Biochemist: The target is a DUF2200 domain-containing protein.

Target sequence: MNKATNHNERIRTMTFASVYPHYVAKIEKKGRTKAELHQVITWLTGYDEADILRHIRENSTFETFFAEATLNPNASLITGVICGYRVEEIEDPLTQQVRYLDKLVDELAKGRKMEKILRAS

Starting minibinder: GAPTEEEMEEILKELAKLKRKARLKARDELLEHLVENGNQKELTRYYYMFIWVSQDAREAEEEAEAAAAQ

The predicted pose of the binder on its target:
Amino acid sequence: MNKATNHNERIRTMTFASVYPHYVAKIEKKGRTKAELHQVITWLTGYDEADILRHIRENSTFETFFAEATLNPNASLITGVICGYRVEEIEDPLTQQVRYLDKLVDELAKGRKMEKILRAS
Amino acid sequence: GAPTEEEMEEILKELAKLKRKARLKARDELLEHLVENGNQKELTRYYYMFIWVSQDAREAEEEAEAAAAQ
Repeated sequence: MNKATNHNERIRTMTFASVYPHYVAKIEKKGRTKAELHQVITWLTGYDEADILRHIRENSTFETFFAEATLNPNASLITGVICGYRVEEIEDPLTQQVRYLDKLVDELAKGRKMEKILRAS
Repeated sequence: GAPTEEEMEEILKELAKLKRKARLKARDELLEHLVENGNQKELTRYYYMFIWVSQDAREAEEEAEAAAAQ
């Protein structure tokens, strides 16, 4: 079994609720806020606050989380390395979508300006 | 039992000193070991700790390489 297959399998077994606290901890350690994290999530997924909280309450898998989302058409402008791979080169759609979010959270924690994080065409 | 968050962070910081290929291999071996020893409930936490530590290490490596090239 190759590394890509194992990695994708780990993604499929994770839920948004289980990952969310780690996103919050990551960005709060760097002085960013939960509200800013939600801005990033909203931009990527189209979810408002109620949607975000619902997926946490319902313990949605990442598969469900992204299947119900309206992915921002500019998500494909997200490029660069996260978790050892270039995001734009990831073939598995679910893995790529999760990595889009991971990349944006990393950028938020690194102090990047919101207008640069939220890609505009 | 399962490593504490502090213990895991220390382990991951040591792994972060490795070059990228070795670091990713060590990640996979550590996660597999944790699964084999019944730490499945903490896997998401450890997985994300590893992602963040690895990202920081990659950036530090790139800065060091740039400085050495000057």

Structural biologist: All structures and changes in binding described here are predicted rather than measured.

Biochemist: What happens to binding when the binder carries phenylalanine in place of Leu43?

Structural biologist: It probably improves. Leucine has no consistent partner, whereas the larger ring reaches the target's Arg10 and Met14. The binder also shifts, bringing its Val35 against target Asn6 and His7 while giving up other contacts. This mutant becomes the parent sequence.

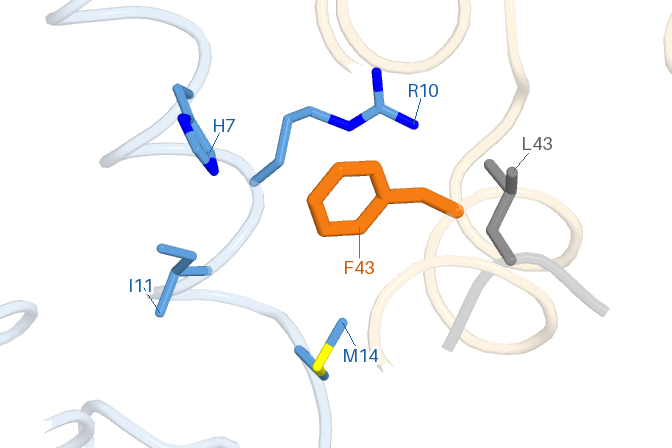
Phenylalanine (orange) in place of Leu43 (gray), with target His7, Arg10, Ile11 and Met14 (blue). Only one of the repeated predictions is pictured each time, with dashes for its possible hydrogen bonds; the text follows the consensus of the predictions, so the two can differ.

Biochemist: Any penalty from glutamine in place of Arg27 and proline in place of Gln40?

Structural biologist: Yes, a predicted penalty. Position 27 loses its hydrogen bond to the target's Cys83 backbone, and position 40 its bonds to Arg10 and Thr13. Either mutation could be responsible.

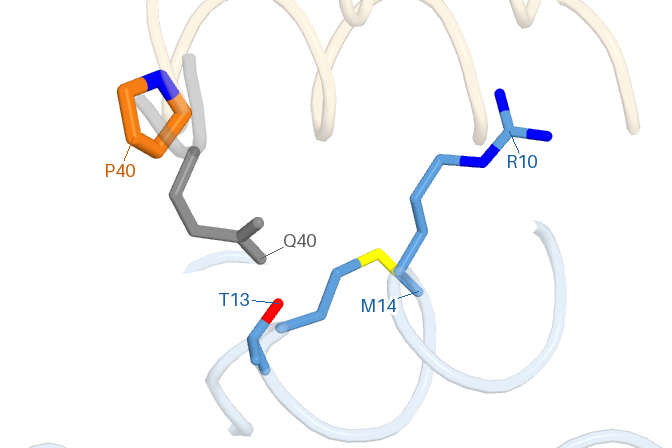
Proline in place of Gln40, with target Arg10 and Thr13.

Biochemist: Which way does binding move with isoleucine in place of Arg27?

Structural biologist: Neither way, as modelled. The bond to target Cys83 disappears, but binder Arg20 gains one to the target's Gly84 backbone, perhaps compensating. The parent sequence stays.

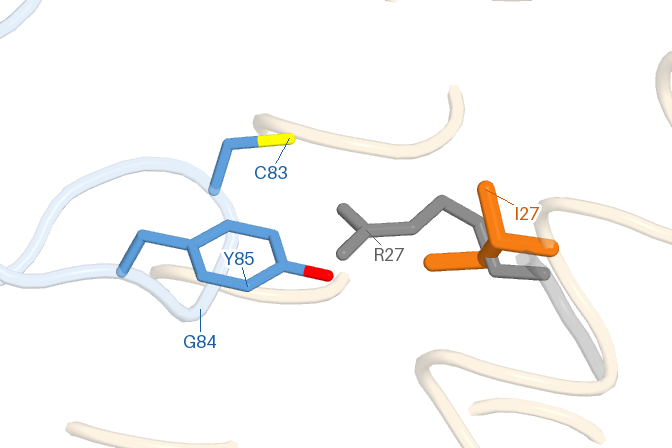
Isoleucine in place of Arg27, with target Cys83, Gly84 and Tyr85.

Biochemist: Does arginine in place of Tyr47 strengthen binding?

Structural biologist: No, predicted binding weakens sharply. Tyrosine lies against the target's His7, Ile11 and Met14 and hydrogen-bonds to His7 and Arg99. The mutant cannot be placed reliably; a positive charge near Arg99 may be unwelcome.

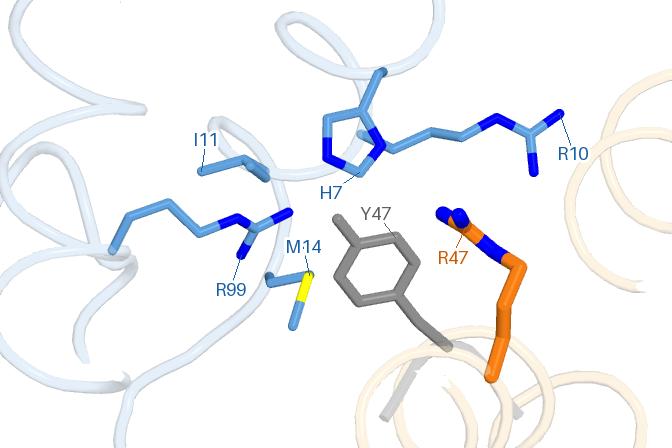
Arginine in place of Tyr47, with target His7, Met14 and Arg99.

Biochemist: What happens with serine in place of Tyr47 and aspartate in place of Trp52?

Structural biologist: Binding probably improves. Serine only grazes target Met14. Aspartate trades tryptophan's broad packing for a salt bridge with target Lys26 and a hydrogen bond to His22. That polar pairing may help, though the mutations' effects aren't separated here. Both carry forward.

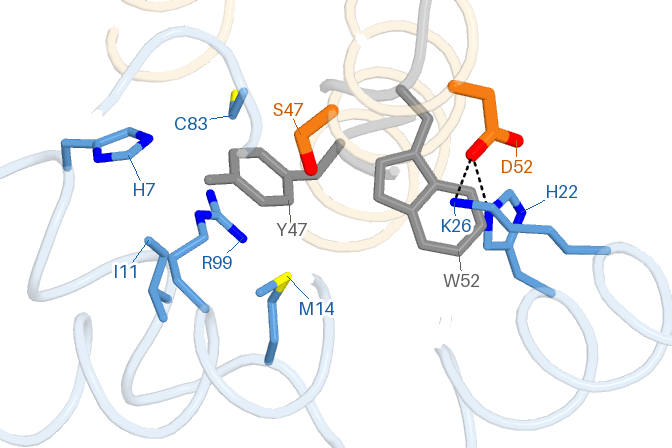
Serine and aspartate in place of Tyr47 and Trp52, with target Met14, His22 and Lys26.

Biochemist: Any cost to valine in place of Phe43 and methionine in place of Gln55?

Structural biologist: A heavy predicted one, with no dependable binding arrangement. Phe43 normally covers the target's His7, Arg10 and Met14, while Gln55 hydrogen-bonds to target Asp106 and the Val81 backbone. Valine has less reach, and methionine cannot donate those bonds.

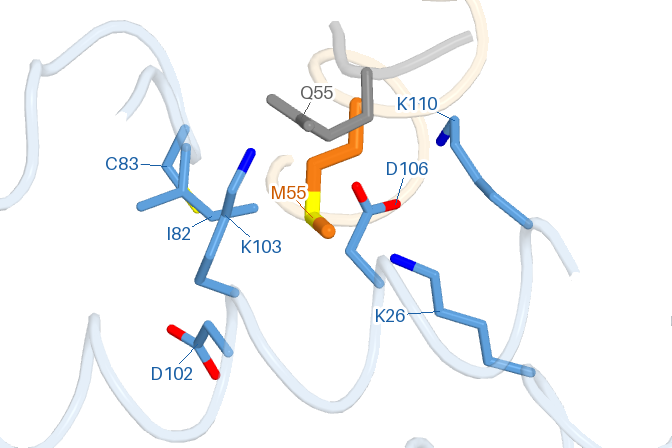
Methionine in place of Gln55, with target Ile82 and Asp106.

Biochemist: Which direction for methionine in place of Phe43 and phenylalanine in place of Gln55?

Structural biologist: Steeply downward in the prediction, and the binder's placement is uncertain. Position 43 again loses its ring and position 55 its amide; hydrophobic substitutes apparently don't suffice for this pair.

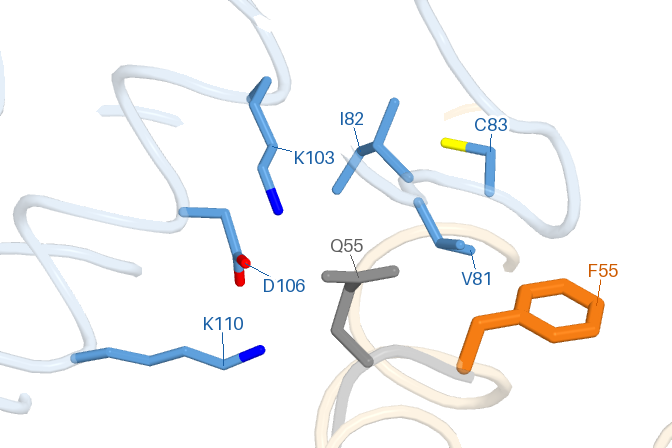
Phenylalanine in place of Gln55, with target Val81 and Asp106.

Biochemist: Does serine in place of Gln55, alone, beat the parent sequence?

Structural biologist: No, computed binding is far weaker. Serine only brushes the target's Asp106 and Lys110, losing glutamine's hydrogen bonds and its packing against Ile82. This position seems to need length as well as polarity.

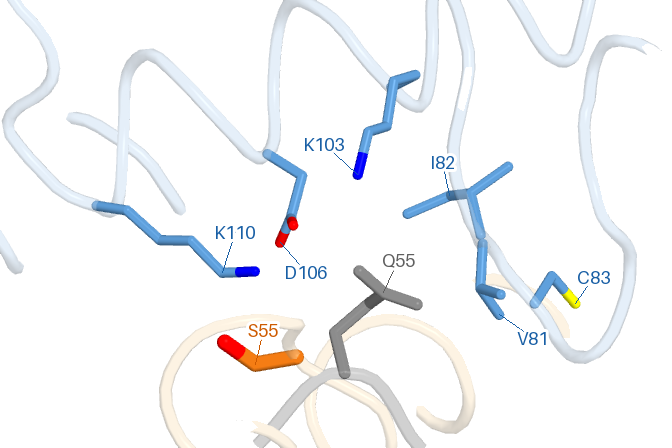
Serine in place of Gln55, with target Val81, Ile82 and Asp106.

Biochemist: What about tryptophan in place of Glu36 and tyrosine in place of Gln55?

Structural biologist: Binding probably deteriorates badly, and no convincing complex emerges. Glu36 hardly meets target Arg10, so I suspect the loss of Gln55, without excluding the tryptophan.

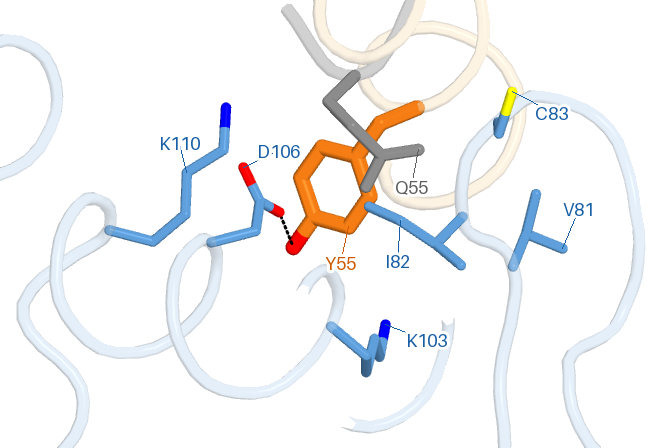
Tyrosine in place of Gln55, with target Val81 and Asp106.

Biochemist: Any penalty from aspartate in place of both Val35 and Arg58?

Structural biologist: A large one is expected, with no trustworthy placement. Val35 rests against the target's Asn6, His7 and Arg10, and Arg58 against its Val81. Short, charged side chains probably replace that packing poorly.

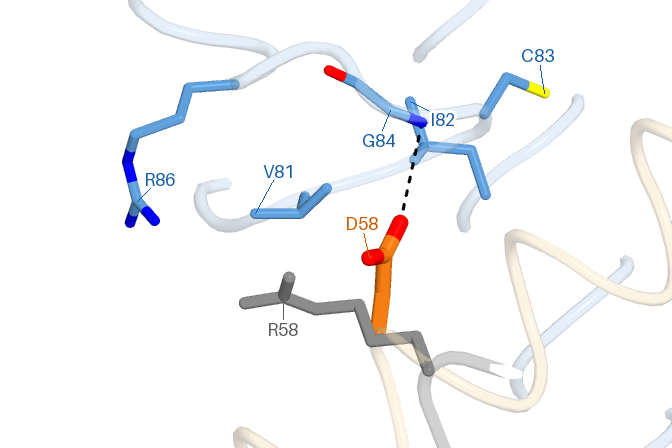
Aspartate in place of Arg58, with target Val81 and Arg86.

Biochemist: Where does binding go with arginine in place of Gln40 and tryptophan in place of Asp56?

Structural biologist: Far downward, as computed. The geometry is unresolved, but arginine could repel target Arg10, which Gln40 hydrogen-bonds to, and tryptophan cannot keep the salt bridge to target Lys110.

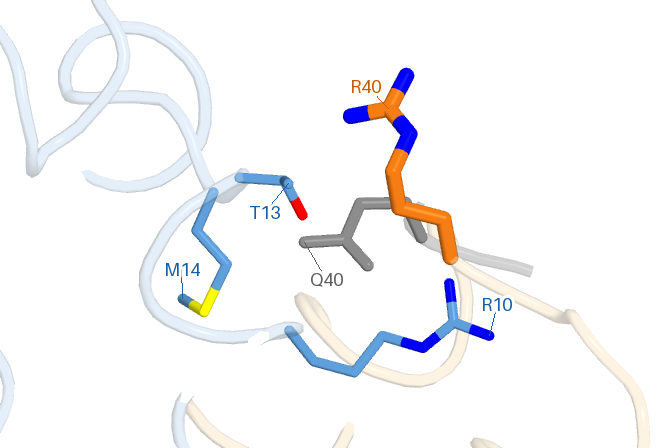
Arginine in place of Gln40, with target Arg10 and Thr13.

Biochemist: Do alanine in place of Gly38 and methionine in place of Ser54 strengthen binding?

Structural biologist: Yes, much stronger binding is predicted. Alanine keeps the loop's backbone hydrogen bond to target Arg10. Methionine, on the third helix, settles against target Cys83, a nonpolar contact that serine scarcely makes. Binder Asp28 also gains a hydrogen bond to target Tyr85. Both mutations join the parent sequence.

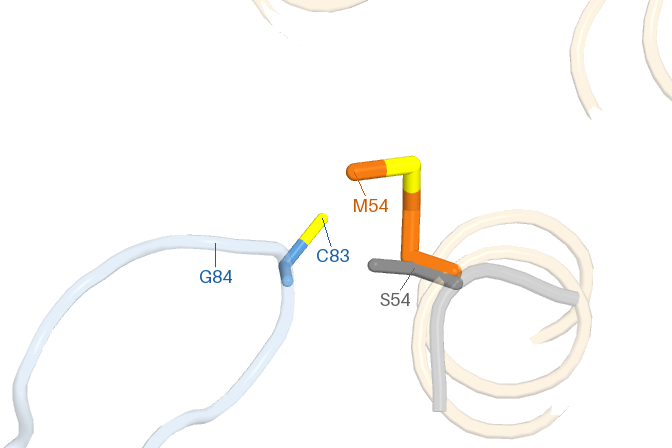
Methionine in place of Ser54, with target Cys83 and Gly84.

Biochemist: What happens with serine in place of Asn39 and proline in place of Gln40?

Structural biologist: Binding probably stays level. Position 39 bonds to target Arg10 through its backbone, which serine preserves. Proline gives up glutamine's hydrogen bonds without evident cost. Neither is kept.

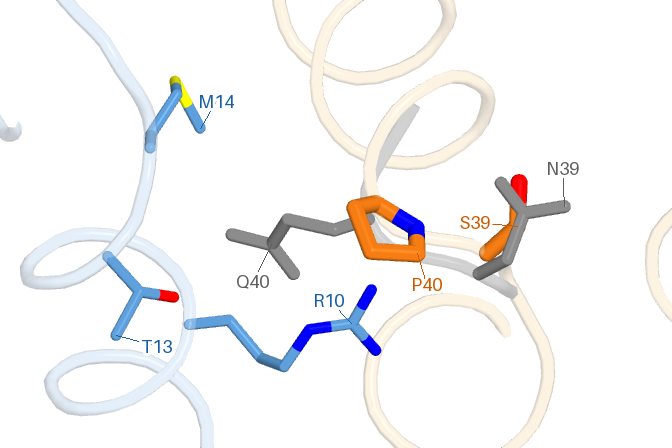
Serine and proline in place of Asn39 and Gln40, with target Arg10 and Thr13.

Biochemist: Any cost to tryptophan in place of both Ala38 and Met54?

Structural biologist: Yes, a severe predicted cost. Trp38 retains the backbone bond to target Arg10, though neighboring Asn39 loses its own, and Trp54 contacts target Cys83 and Gly84. Excess bulk is plausible, but the contacts don't explain so large a drop.

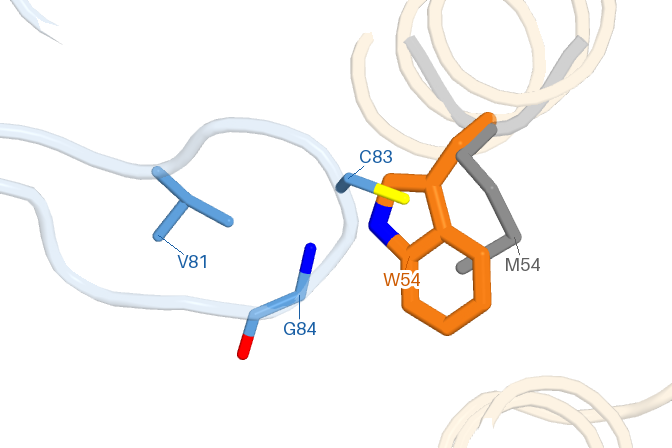
Tryptophan in place of Met54, with target Cys83 and Gly84.

Biochemist: Which direction for tryptophan in place of Arg27 and glutamate in place of Phe43?

Structural biologist: Predicted binding falls steeply, leaving no credible arrangement. In this parent sequence, Arg27 hydrogen-bonds to the target's loop at Cys83, Gly84 and Tyr85. Losing that network could hurt, as could putting a charge beside target Met14.

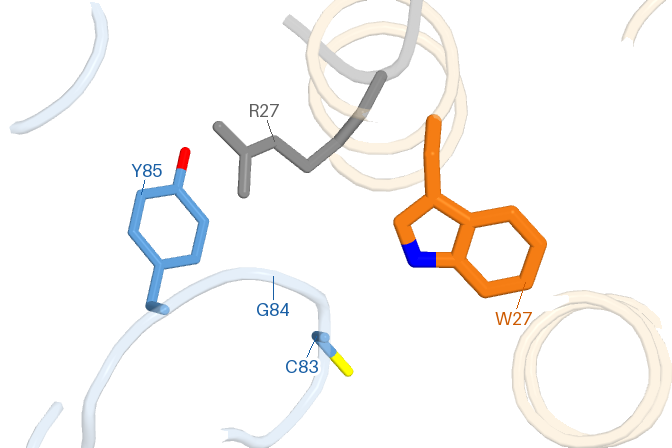
Tryptophan in place of Arg27, with target Cys83, Gly84 and Tyr85.

Biochemist: Does proline in place of Gln40, by itself, improve binding?

Structural biologist: No, modelled binding matches the parent sequence, which is retained. The hydrogen bonds to target Arg10 and Thr13 vanish, so they appear dispensable in this background.

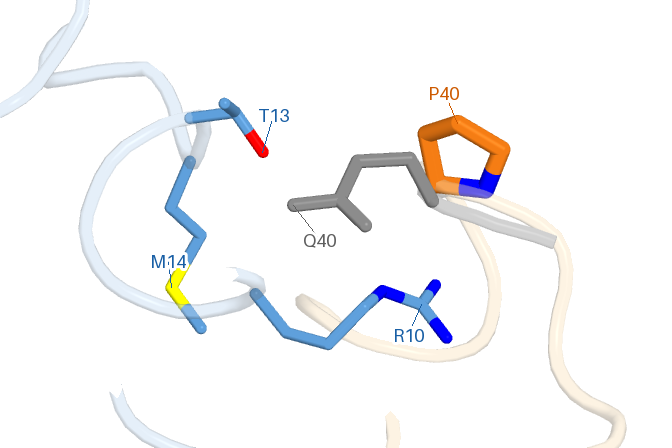
Proline in place of Gln40, with target Arg10, Thr13 and Met14.

Biochemist: What does alanine in place of Met54 do?

Structural biologist: Binding probably deteriorates. Alanine hardly reaches target Cys83, and binder Asp28 loses its bond to target Tyr85. This single mutation suggests that methionine's longer side chain contributes in its own right.

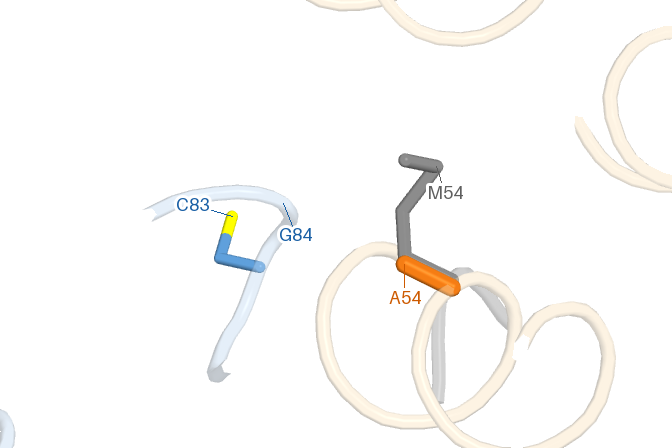
Alanine in place of Met54, with target Cys83 and Gly84.

Biochemist: Any penalty from asparagine in place of Leu24 and glutamate in place of Arg58?

Structural biologist: None predicted, and no bonus either. Position 24 only skims target Gly84 either way. Glutamate preserves packing against target Val81 and removes a like charge near Arg86, without apparent net benefit. Neither carries forward.

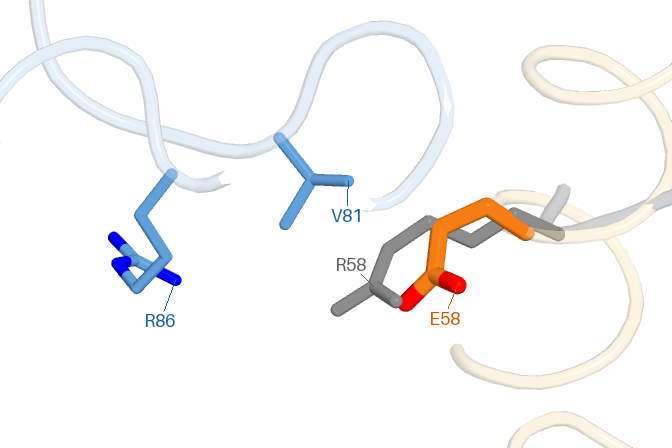
Glutamate in place of Arg58, with target Val81 and Arg86.

Biochemist: Which way with proline in place of Gln40 and tryptophan in place of Asp52?

Structural biologist: No change is expected. Proline again sheds hydrogen bonds, while tryptophan exchanges aspartate's polar contacts for packing against the target's Tyr23, Lys26, Val105 and Asp106. Since proline alone is neutral, position 52 seems to accept either chemistry. The parent sequence stands.

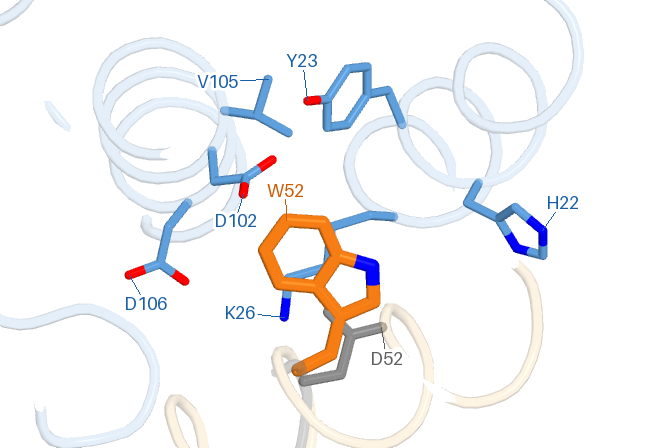
Tryptophan in place of Asp52, with target Tyr23, Lys26 and Val105.

Biochemist: Which sequence comes out best overall?

Structural biologist: The one carrying Ala38, Phe43, Ser47, Asp52 and Met54. It is predicted to bind far better than the start, with a confidently modelled interface.

Its sequence: GAPTEEEMEEILKELAKLKRKARLKARDELLEHLVENANQKEFTRYSYMFIDVMQDAREAEEEAEAAAAQ

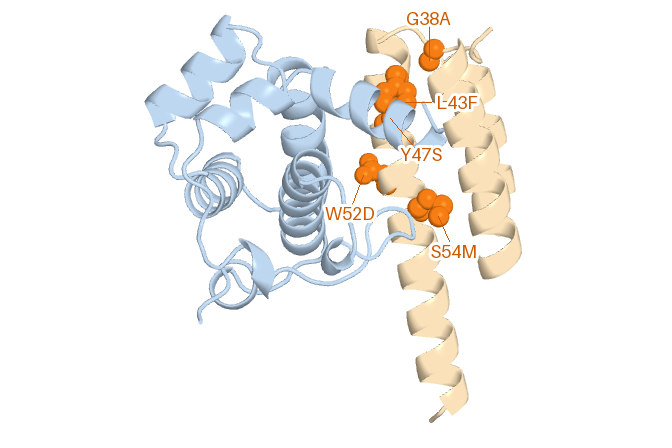
The final complex, target pale blue and binder pale orange, with side chains that differ from the start as orange spheres.

Biochemist: So what does this target want from a binder?

Structural biologist: The predictions favor glutamine at binder position 55, long enough to bond with the target's Asp106 and Val81 backbone; phenylalanine at 43, over target His7, Arg10 and Met14; and methionine at 54, against target Cys83. Around these, the binder's Val35, Tyr48 and Ile51 supply packing, its Arg27 bonds to the target's Cys83 loop, and its backbone holds target Arg10. Positions 40 and 52 allow more freedom.

They disfavor replacing Gln55, trimming Met54 to alanine and putting arginine at 47. Charges at 35 or 43 and tryptophans at 38 and 54 also look risky, although that evidence comes only from paired mutations.